# Substitutions in an antibody Fv against chloroplast translation initiation factor IF-1

The starting design was an antibody Fv modelled against the strands and loops of the S1-like domain of chloroplast translation initiation factor IF-1 from Mesembryanthemum crystallinum. All structures and outcomes were computed, and none was measured.

Target: GGSPSVQEQKWIHEGVITESLPNGMFWVKLDNCEDLVLGYISGRIRRSFIRVLPGDRVKIEVSRYDSTRGRITYRLR

Starting design: VH: QVQLQESGPGLVKPSQTLSLTCSFSGFSSSFSSIDAGWIRQPSGKGLEWLAHILKSGRKLYNPSLKSRLTISKDTSKNQVSLKITSVTAADTAVYFCARLAYKPLGFASWGQGTLVTVSS VL: DIQMTQSTSSLSASVGDRVTITCRASQSIMDLLNWYQQKPGKAVKLLIYWASKLQSGVPSRFSGSGSGTDYTLTISSLQQEDFATYFCQQALSLPYTFGQGTKLEIK

The predicted pose of the binder on its target:
Amino acid sequence: GGSPSVQEQKWIHEGVITESLPNGMFWVKLDNCEDLVLGYISGRIRRSFIRVLPGDRVKIEVSRYDSTRGRITYRLR
Amino acid sequence: QVQLQESGPGLVKPSQTLSLTCSFSGFSSSFSSIDAGWIRQPSGKGLEWLAHILKSGRKLYNPSLKSRLTISKDTSKNQVSLKITSVTAADTAVYFCARLAYKPLGFASWGQGTLVTVSS
Amino acid sequence: DIQMTQSTSSLSASVGDRVTITCRASQSIMDLLNWYQQKPGKAVKLLIYWASKLQSGVPSRFSGSGSGTDYTLTISSLQQEDFATYFCQQALSLPYTFGQGTKLEIK
């Protein structure tokens, strides 16, 4: 497989949407910790008209410099 | 009602390490579930976020000061501490501790602040 | 870093006045904007979060509005206890950053 660099892989996490918020934002509980991350939907998700709802599993890009915020890039099933 | 009280040295000499402690009391839920942080205000100036520590133990620092900051949490004493190494006159400020909440998203409870002066 | 600007550093008003305080972000902050009240010798108080939501225990004369980069705190009828310094703060990304403050003084 053509995996991205190790550093890029560390930034991509999976979690569950726990609450919908205004302006395309959501609380996401990451699988690997108890902390909540404020996630916002990516332009790709928005342009694709994909809806995310509480209970959905998502992929989220979390900055290693600001791990309390992330960009939701993919809705999982 | 949760109460926060800062404790600090008052006066620190340049190049030394500034140590601050925030004591929490009056909280009905477990201290281990509290997210907390530090904000400072130089005289006549705005507020500057320094660091916070999450309930998981994860620590987050202002990048402009990250190499000099250490935040820690002592659940047995209900305390959150901050150390700032290699202080200069630019570190003179009132230092506040605050409880970070995610609902509302912000610093929901603050201490009254403690003045730290860096002077030779 | 996201810069927060409060263009007015000091504002004079009388009890009963309607007062507006403005705050501008250097980029869109998607309504993740808080307002705080600071009085000398007292703990800072959260007034408004998420641009427009009133914190529990804060009088209803306080309100917030705005979107994108431009935000406003309004006090609909100023009371004696409202003379203080008011700060905006963005909560979109670290480092959290604050406006310089607007001091509201009695006329």

With each chain numbered sequentially, heavy-chain Tyr102 and Leu105 lay against target Trp27, while heavy-chain Lys103 formed a salt bridge with target Glu19. CDR-H2 met target Asp35 and Ser67. The light chain covered target Leu21, Pro22, Asn23 and Met25, and its CDR-L3 backbone hydrogen-bonded to target Asp66 and Arg69. Each round modified the baseline, the best design up to that point.

## Round 1

The predicted outcome of heavy-chain D35E with light-chain I29V/D31G was a slight gain in binding, and this became the baseline. Light-chain Gly31 gave up the aspartate's hydrogen bond to target Asn23, Val29 made no stable contact, and heavy-chain Glu35 sat near the like-charged target Asp35. These contacts did not explain the gain.

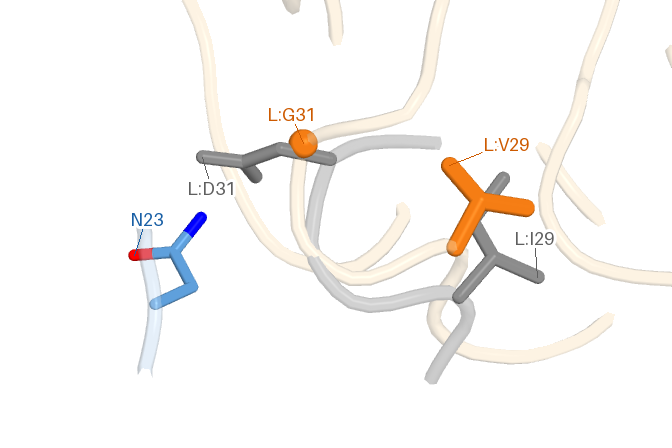
Light-chain D31G and I29V with target Asn23, showing old side chains in gray, new ones in orange and target residues in blue. These views use one predicted model apiece and draw its polar contacts as dashes; the description keeps to bonds found in a majority of the models.

## Round 2

With heavy-chain S33E/P104L and light-chain M30R/K53R, the Fv was expected to bind more avidly, and all four were carried forward. In CDR-L1, Arg30 kept methionine's contacts and added a hydrogen bond to the backbone of target Asn23. Arginine plausibly suited this site because its long stem can lie against target Met25 while its tip donates hydrogen bonds. The other new residues made little or no contact, but no contribution was isolated.

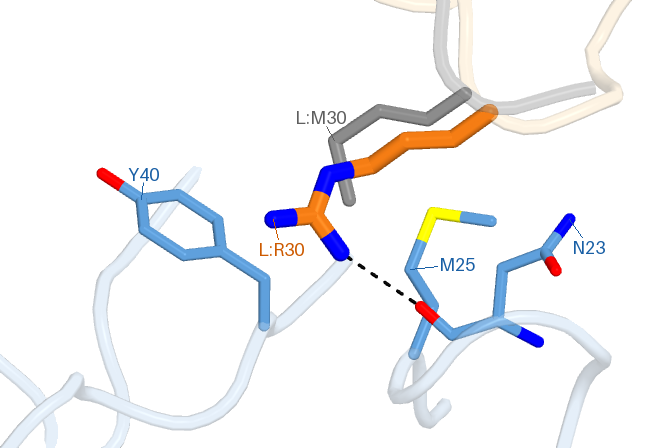
Light-chain M30R with target Asn23, Met25 and Tyr40.

## Round 3

The modelled effect of heavy-chain E33D/K103E with light-chain R30Q/L32F was strongly negative, so the baseline stood. The Fv could not be placed reliably. Heavy-chain Lys103 had paired with target Glu19, making charge reversal a likely cause, although replacing light-chain Arg30 and Leu32 beside target Met25 may also have mattered.

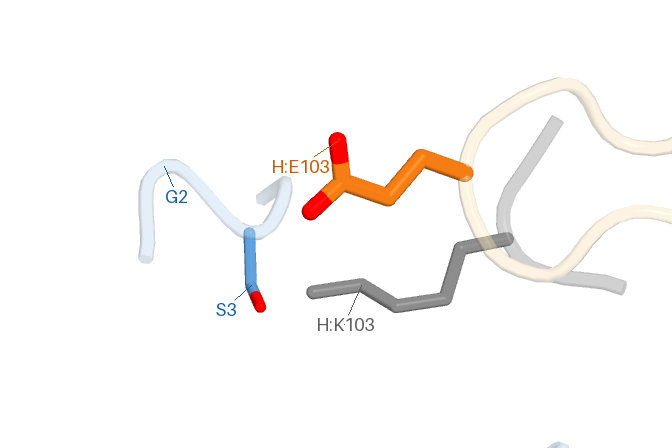
Heavy-chain K103E, with the previous binder overlaid on the new pose, and target Gly2 and Ser3.

## Round 4

With heavy-chain A101E/G106R, the Fv appeared to bind more tightly in the prediction and became the baseline. Neither CDR-H3 position held a stable target contact before or after. However, heavy-chain Lys103 gained a backbone hydrogen bond to target Trp27, and heavy-chain Glu35 no longer sat close to target Asp35. The pair may have acted indirectly by adjusting the loop.

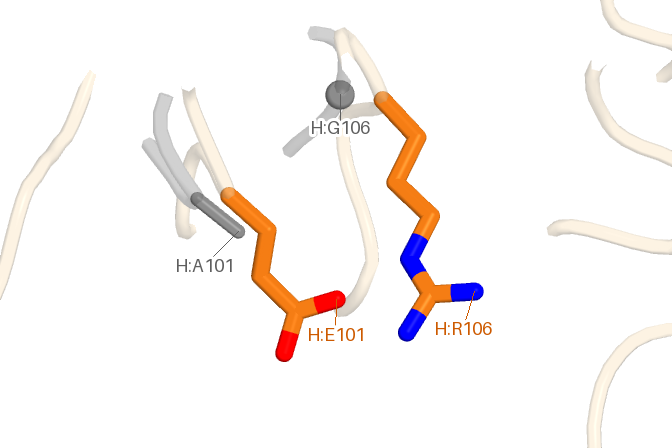
Heavy-chain A101E/G106R, with no target residue near enough to draw.

## Round 5

Under heavy-chain S56N/R58Y and light-chain R30H/W50V, the interface was predicted to become much weaker, and the set was dropped. No dependable pose emerged. In the baseline, both heavy-chain residues had engaged target Asp35, and light-chain Arg30 had bonded to target Asn23. Light-chain Trp50 had covered target Leu21 and Pro22, a nonpolar patch that valine may be too small to span.

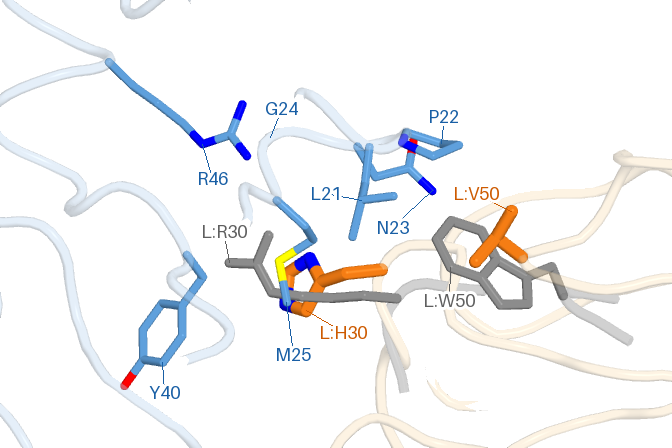
Light-chain R30H/W50V with target Leu21, Pro22, Asn23 and Met25.

## Round 6

Heavy-chain K59T with light-chain Y96W was computed to be about equivalent to the baseline and was not kept. Heavy-chain position 59 made no stable contact in either form, and light-chain Trp96 lost only tyrosine's marginal contact with target Arg69. Heavy-chain Tyr102 also let go of target Leu36, suggesting that this contact was dispensable or offset by new light-chain packing.

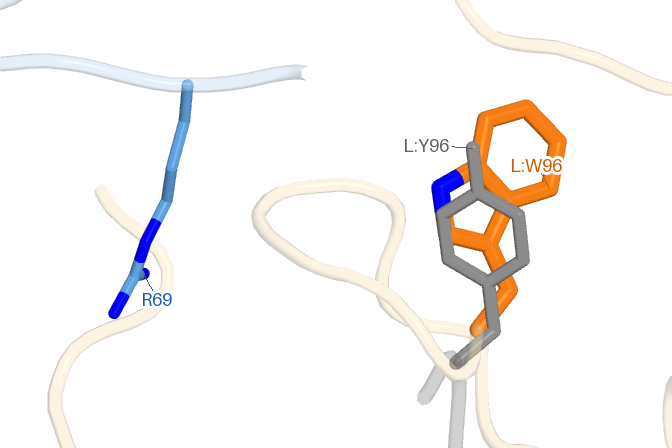
Light-chain Y96W with target Arg69.

## Round 7

The predicted outcome of light-chain G31N/L32I/R53L/A91Q was no real change in binding, leaving the baseline in place. Ile32 rested on target Met25 as leucine had, and Gln91 kept the hydrogen bond to target Arg69, which used the binder's backbone. Light-chain positions 31 and 53 had only grazed the target.

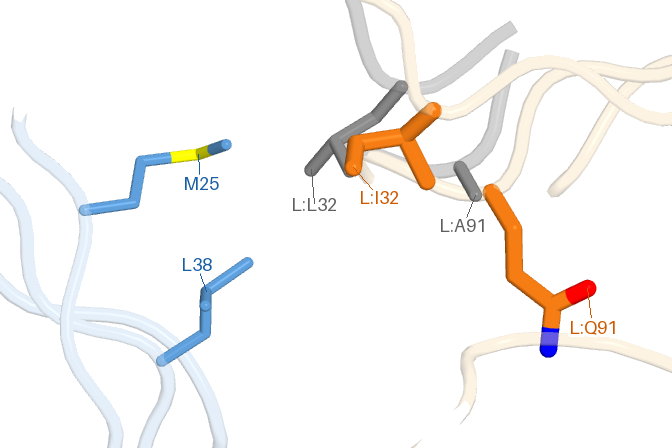
Light-chain L32I/A91Q with target Met25 and Leu38.

## Round 8

With heavy-chain S56R/L60K and light-chain R30I/L92D, the Fv was expected to bind far less avidly and was set aside. Its pose was too uncertain to assign contacts. Isoleucine could not supply light-chain Arg30's side-chain hydrogen bond, and lysine put a charge where heavy-chain Leu60 had met target Thr68. Any of the four substitutions could have contributed.

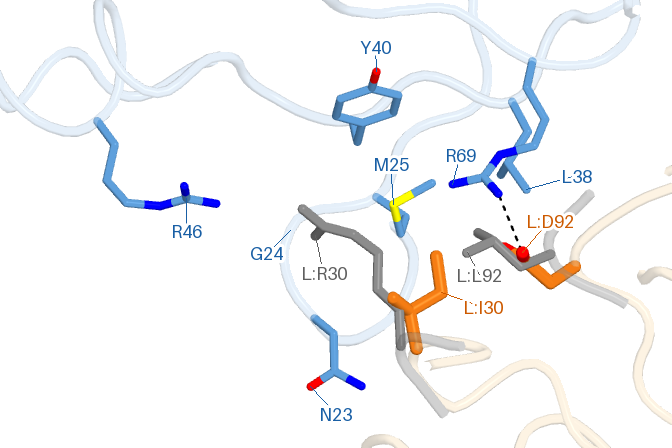
Light-chain R30I/L92D with target Asn23, Met25, Tyr40 and Arg69.

## Round 9

The modelled effect of light-chain R53K/Q55E/A91G/Y96W was roughly neutral, and the baseline stayed. None of the new residues contacted the target consistently. Light-chain positions 91 and 92 lost their backbone hydrogen bonds to target Arg69, while packing appeared elsewhere on target Met25, Tyr40 and Thr68. Those bonds therefore seemed replaceable.

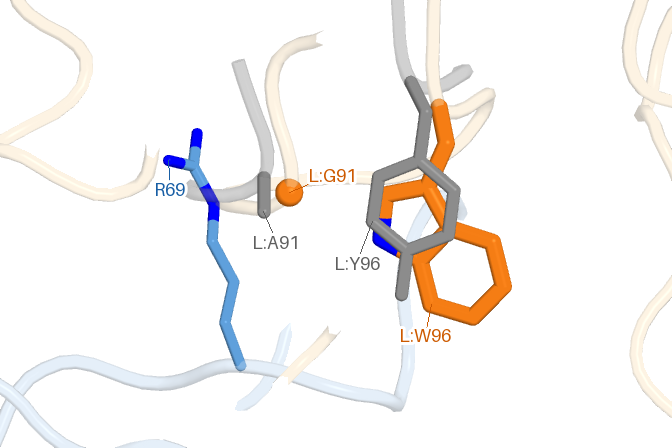
Light-chain A91G/Y96W with target Arg69.

## Round 10

With heavy-chain S56Y/R58S and light-chain R30H/L32F, the modelled Fv appeared to bind less tightly and was not retained. In CDR-H2, Tyr56 traded a hydrogen bond to target Asp35 for packing, and Ser58 offered that aspartate a hydrogen bond in place of a salt bridge. In CDR-L1, His30 kept only its backbone bond to target Asn23. Light-chain Phe32 reached target Leu21, but the added packing apparently did not compensate.

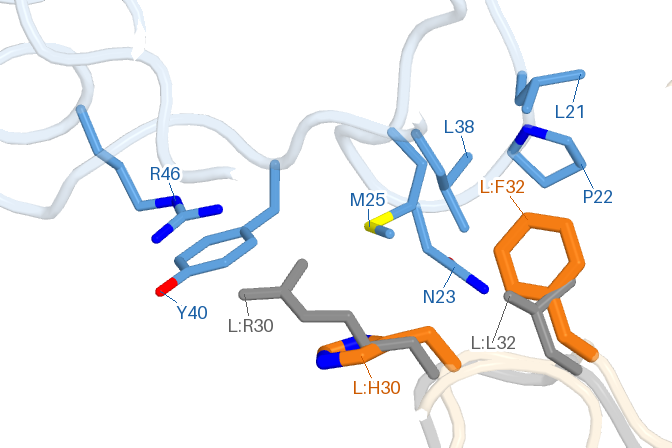
Light-chain R30H/L32F with target Leu21, Asn23 and Met25.

## Round 11

Under heavy-chain R58Y/K103Q and light-chain L94E/Y96W, the interface was predicted to become far weaker, and the baseline was kept. Without a trustworthy pose, causes could only be inferred. Neutral glutamine could not reproduce heavy-chain Lys103's salt bridge to target Glu19, and light-chain Glu94 introduced an acid where leucine had touched target Asp66.

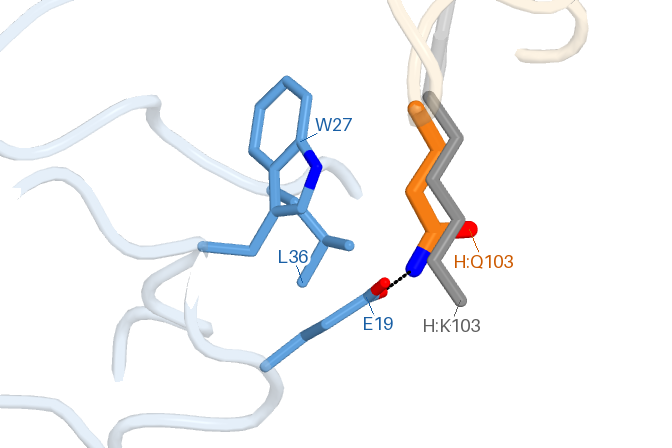
Heavy-chain K103Q with target Glu19, Trp27 and Leu36.

## Round 12

Heavy-chain L54R with light-chain R30F was computed to be weaker than the baseline and was discarded. Heavy-chain Arg54 replaced packing on target Asp35 with a salt bridge, but neighbouring Ser56 lost its hydrogen bond to that residue. Light-chain Phe30 lay against target Met25 and Tyr40 but lacked arginine's bond to the target Asn23 backbone. The lost hydrogen bonds may have outweighed the additions.

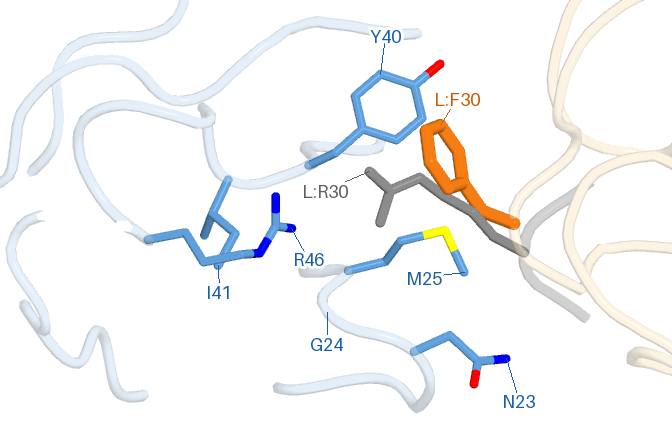
Light-chain R30F with target Asn23, Met25 and Tyr40.

## Round 13

The predicted outcome of heavy-chain L60T with light-chain Y96A was a loss of binding, so neither was kept. The smaller heavy-chain Thr60 no longer reached target Thr68, and CDR-L3 lost its backbone bonds to target Arg69. Because round 9 had tolerated losing those bonds, the missing leucine packing or the absence of an aromatic ring at light-chain position 96 seemed the likelier cause.

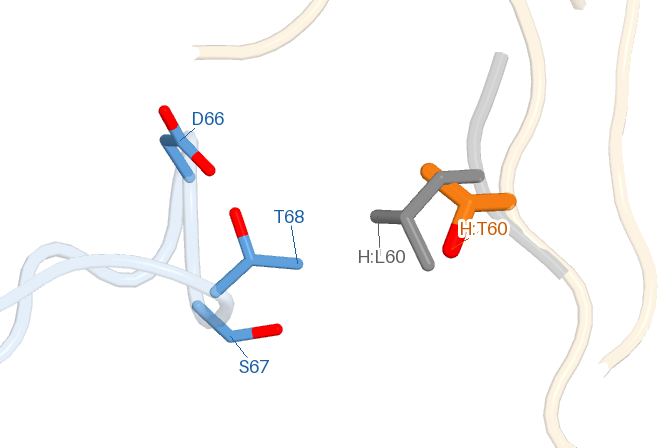
Heavy-chain L60T with target Asp66, Ser67 and Thr68.

## Round 14

With heavy-chain S56K/K103F and light-chain L94R, the Fv was expected to bind much less avidly, and the baseline remained. Heavy-chain Lys56 and light-chain Arg94 formed new salt bridges to target Glu34 and Asp66, respectively. Heavy-chain Phe103 still lay on target Trp27 but could not pair with the charge of target Glu19, suggesting that bridges elsewhere were no substitute. The loss of heavy-chain Ser56's hydrogen bond may have added to the cost.

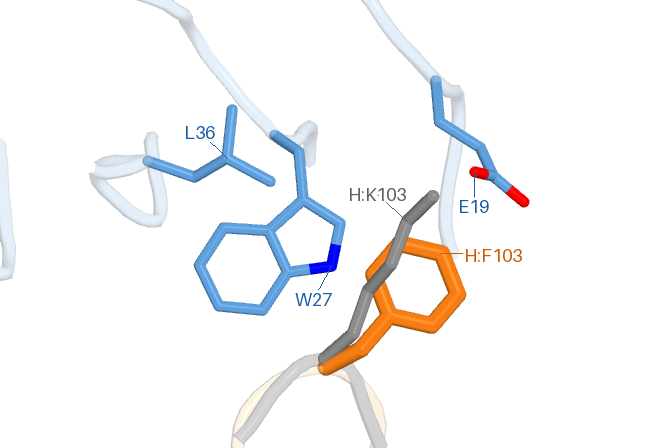
Heavy-chain K103F with target Glu19, Trp27 and Leu36.

## Round 15

The modelled effect of heavy-chain R58Y with light-chain R53F was about neutral, and the pair was not adopted. Heavy-chain Tyr58 gave up the salt bridge to target Asp35 but kept a hydrogen bond to target Ser67 and leaned on target Thr68. Light-chain Phe53 made no lasting contact. R58Y alone was thus unlikely to explain rounds 5 and 11.

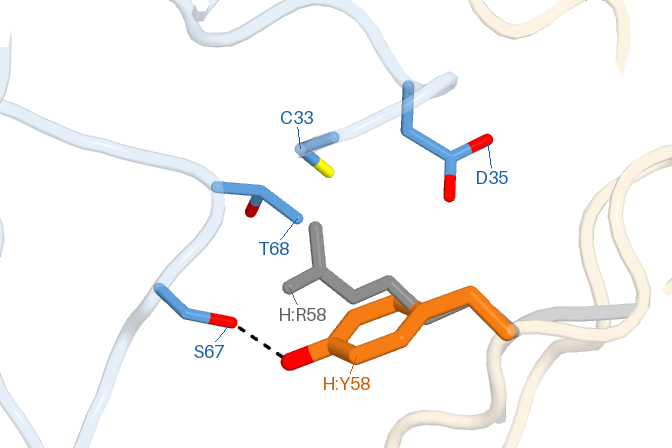
Heavy-chain R58Y with target Asp35, Ser67 and Thr68.

## Round 16

With heavy-chain Y102V and light-chain G31Y, the Fv appeared to bind far less tightly in the prediction and was dropped. Heavy-chain Tyr102 had covered target Trp27 and Leu36, whereas valine scarcely reached Trp27, and adjacent Lys103 lost its salt bridge to target Glu19. The ring may have braced CDR-H3, although bulky light-chain Tyr31, now against target Asn23, could also have shifted the fit.

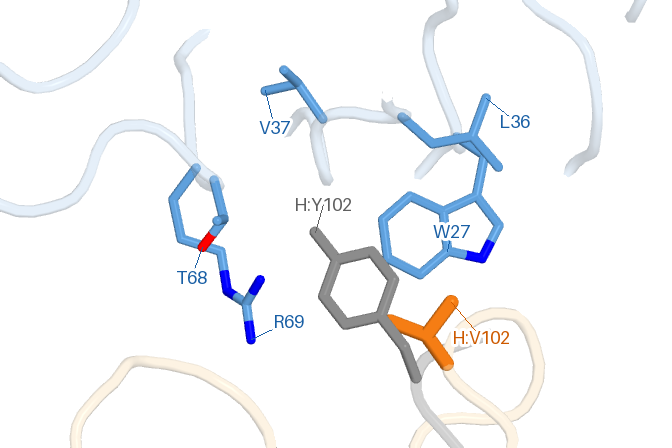
Heavy-chain Y102V with target Trp27 and Leu36.

## The final design and what the target favored

The best design came from round 4 and carried heavy-chain S33E/D35E/A101E/P104L/G106R and light-chain I29V/M30R/D31G/K53R. It was predicted to bind far better than the start, with moderate confidence in its interface.

Final design: VH: QVQLQESGPGLVKPSQTLSLTCSFSGFSSSFSEIEAGWIRQPSGKGLEWLAHILKSGRKLYNPSLKSRLTISKDTSKNQVSLKITSVTAADTAVYFCARLEYKLLRFASWGQGTLVTVSS VL: DIQMTQSTSSLSASVGDRVTITCRASQSVRGLLNWYQQKPGKAVKLLIYWASRLQSGVPSRFSGSGSGTDYTLTISSLQQEDFATYFCQQALSLPYTFGQGTKLEIK

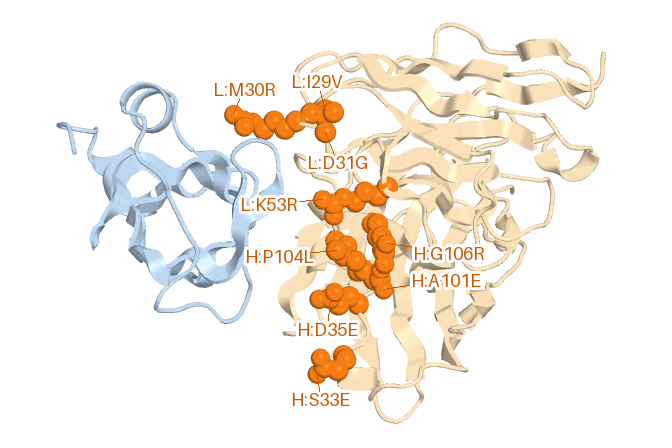
The final complex, with the target pale blue, the binder pale orange and side chains that differ from the start as orange spheres.

The predictions favored a CDR-H3 with an aromatic residue at position 102 against target Trp27 and a positive lysine at 103 facing target Glu19. In CDR-H2, they favored small, polar Ser56 at target Asp35 and nonpolar Leu60 at target Thr68, while position 58 accepted arginine or tyrosine, both hydrogen-bonding to target Ser67. On the light chain, they favored Arg30 reaching the target Asn23 backbone, with hydrophobic Leu32 or Ile32 on target Met25 and Trp50 over target Leu21 and Pro22. Light-chain positions 53 and 91 were permissive.

The changes to avoid were replacing heavy-chain Ser56, Tyr102 or Lys103, replacing light-chain Arg30, and putting a charge at light-chain position 94. Each accompanied weaker predicted binding, although always alongside other substitutions. Overall, the predictions favored preserving these contacts and varying nearby loop residues over trading them for extra bulk or new salt bridges.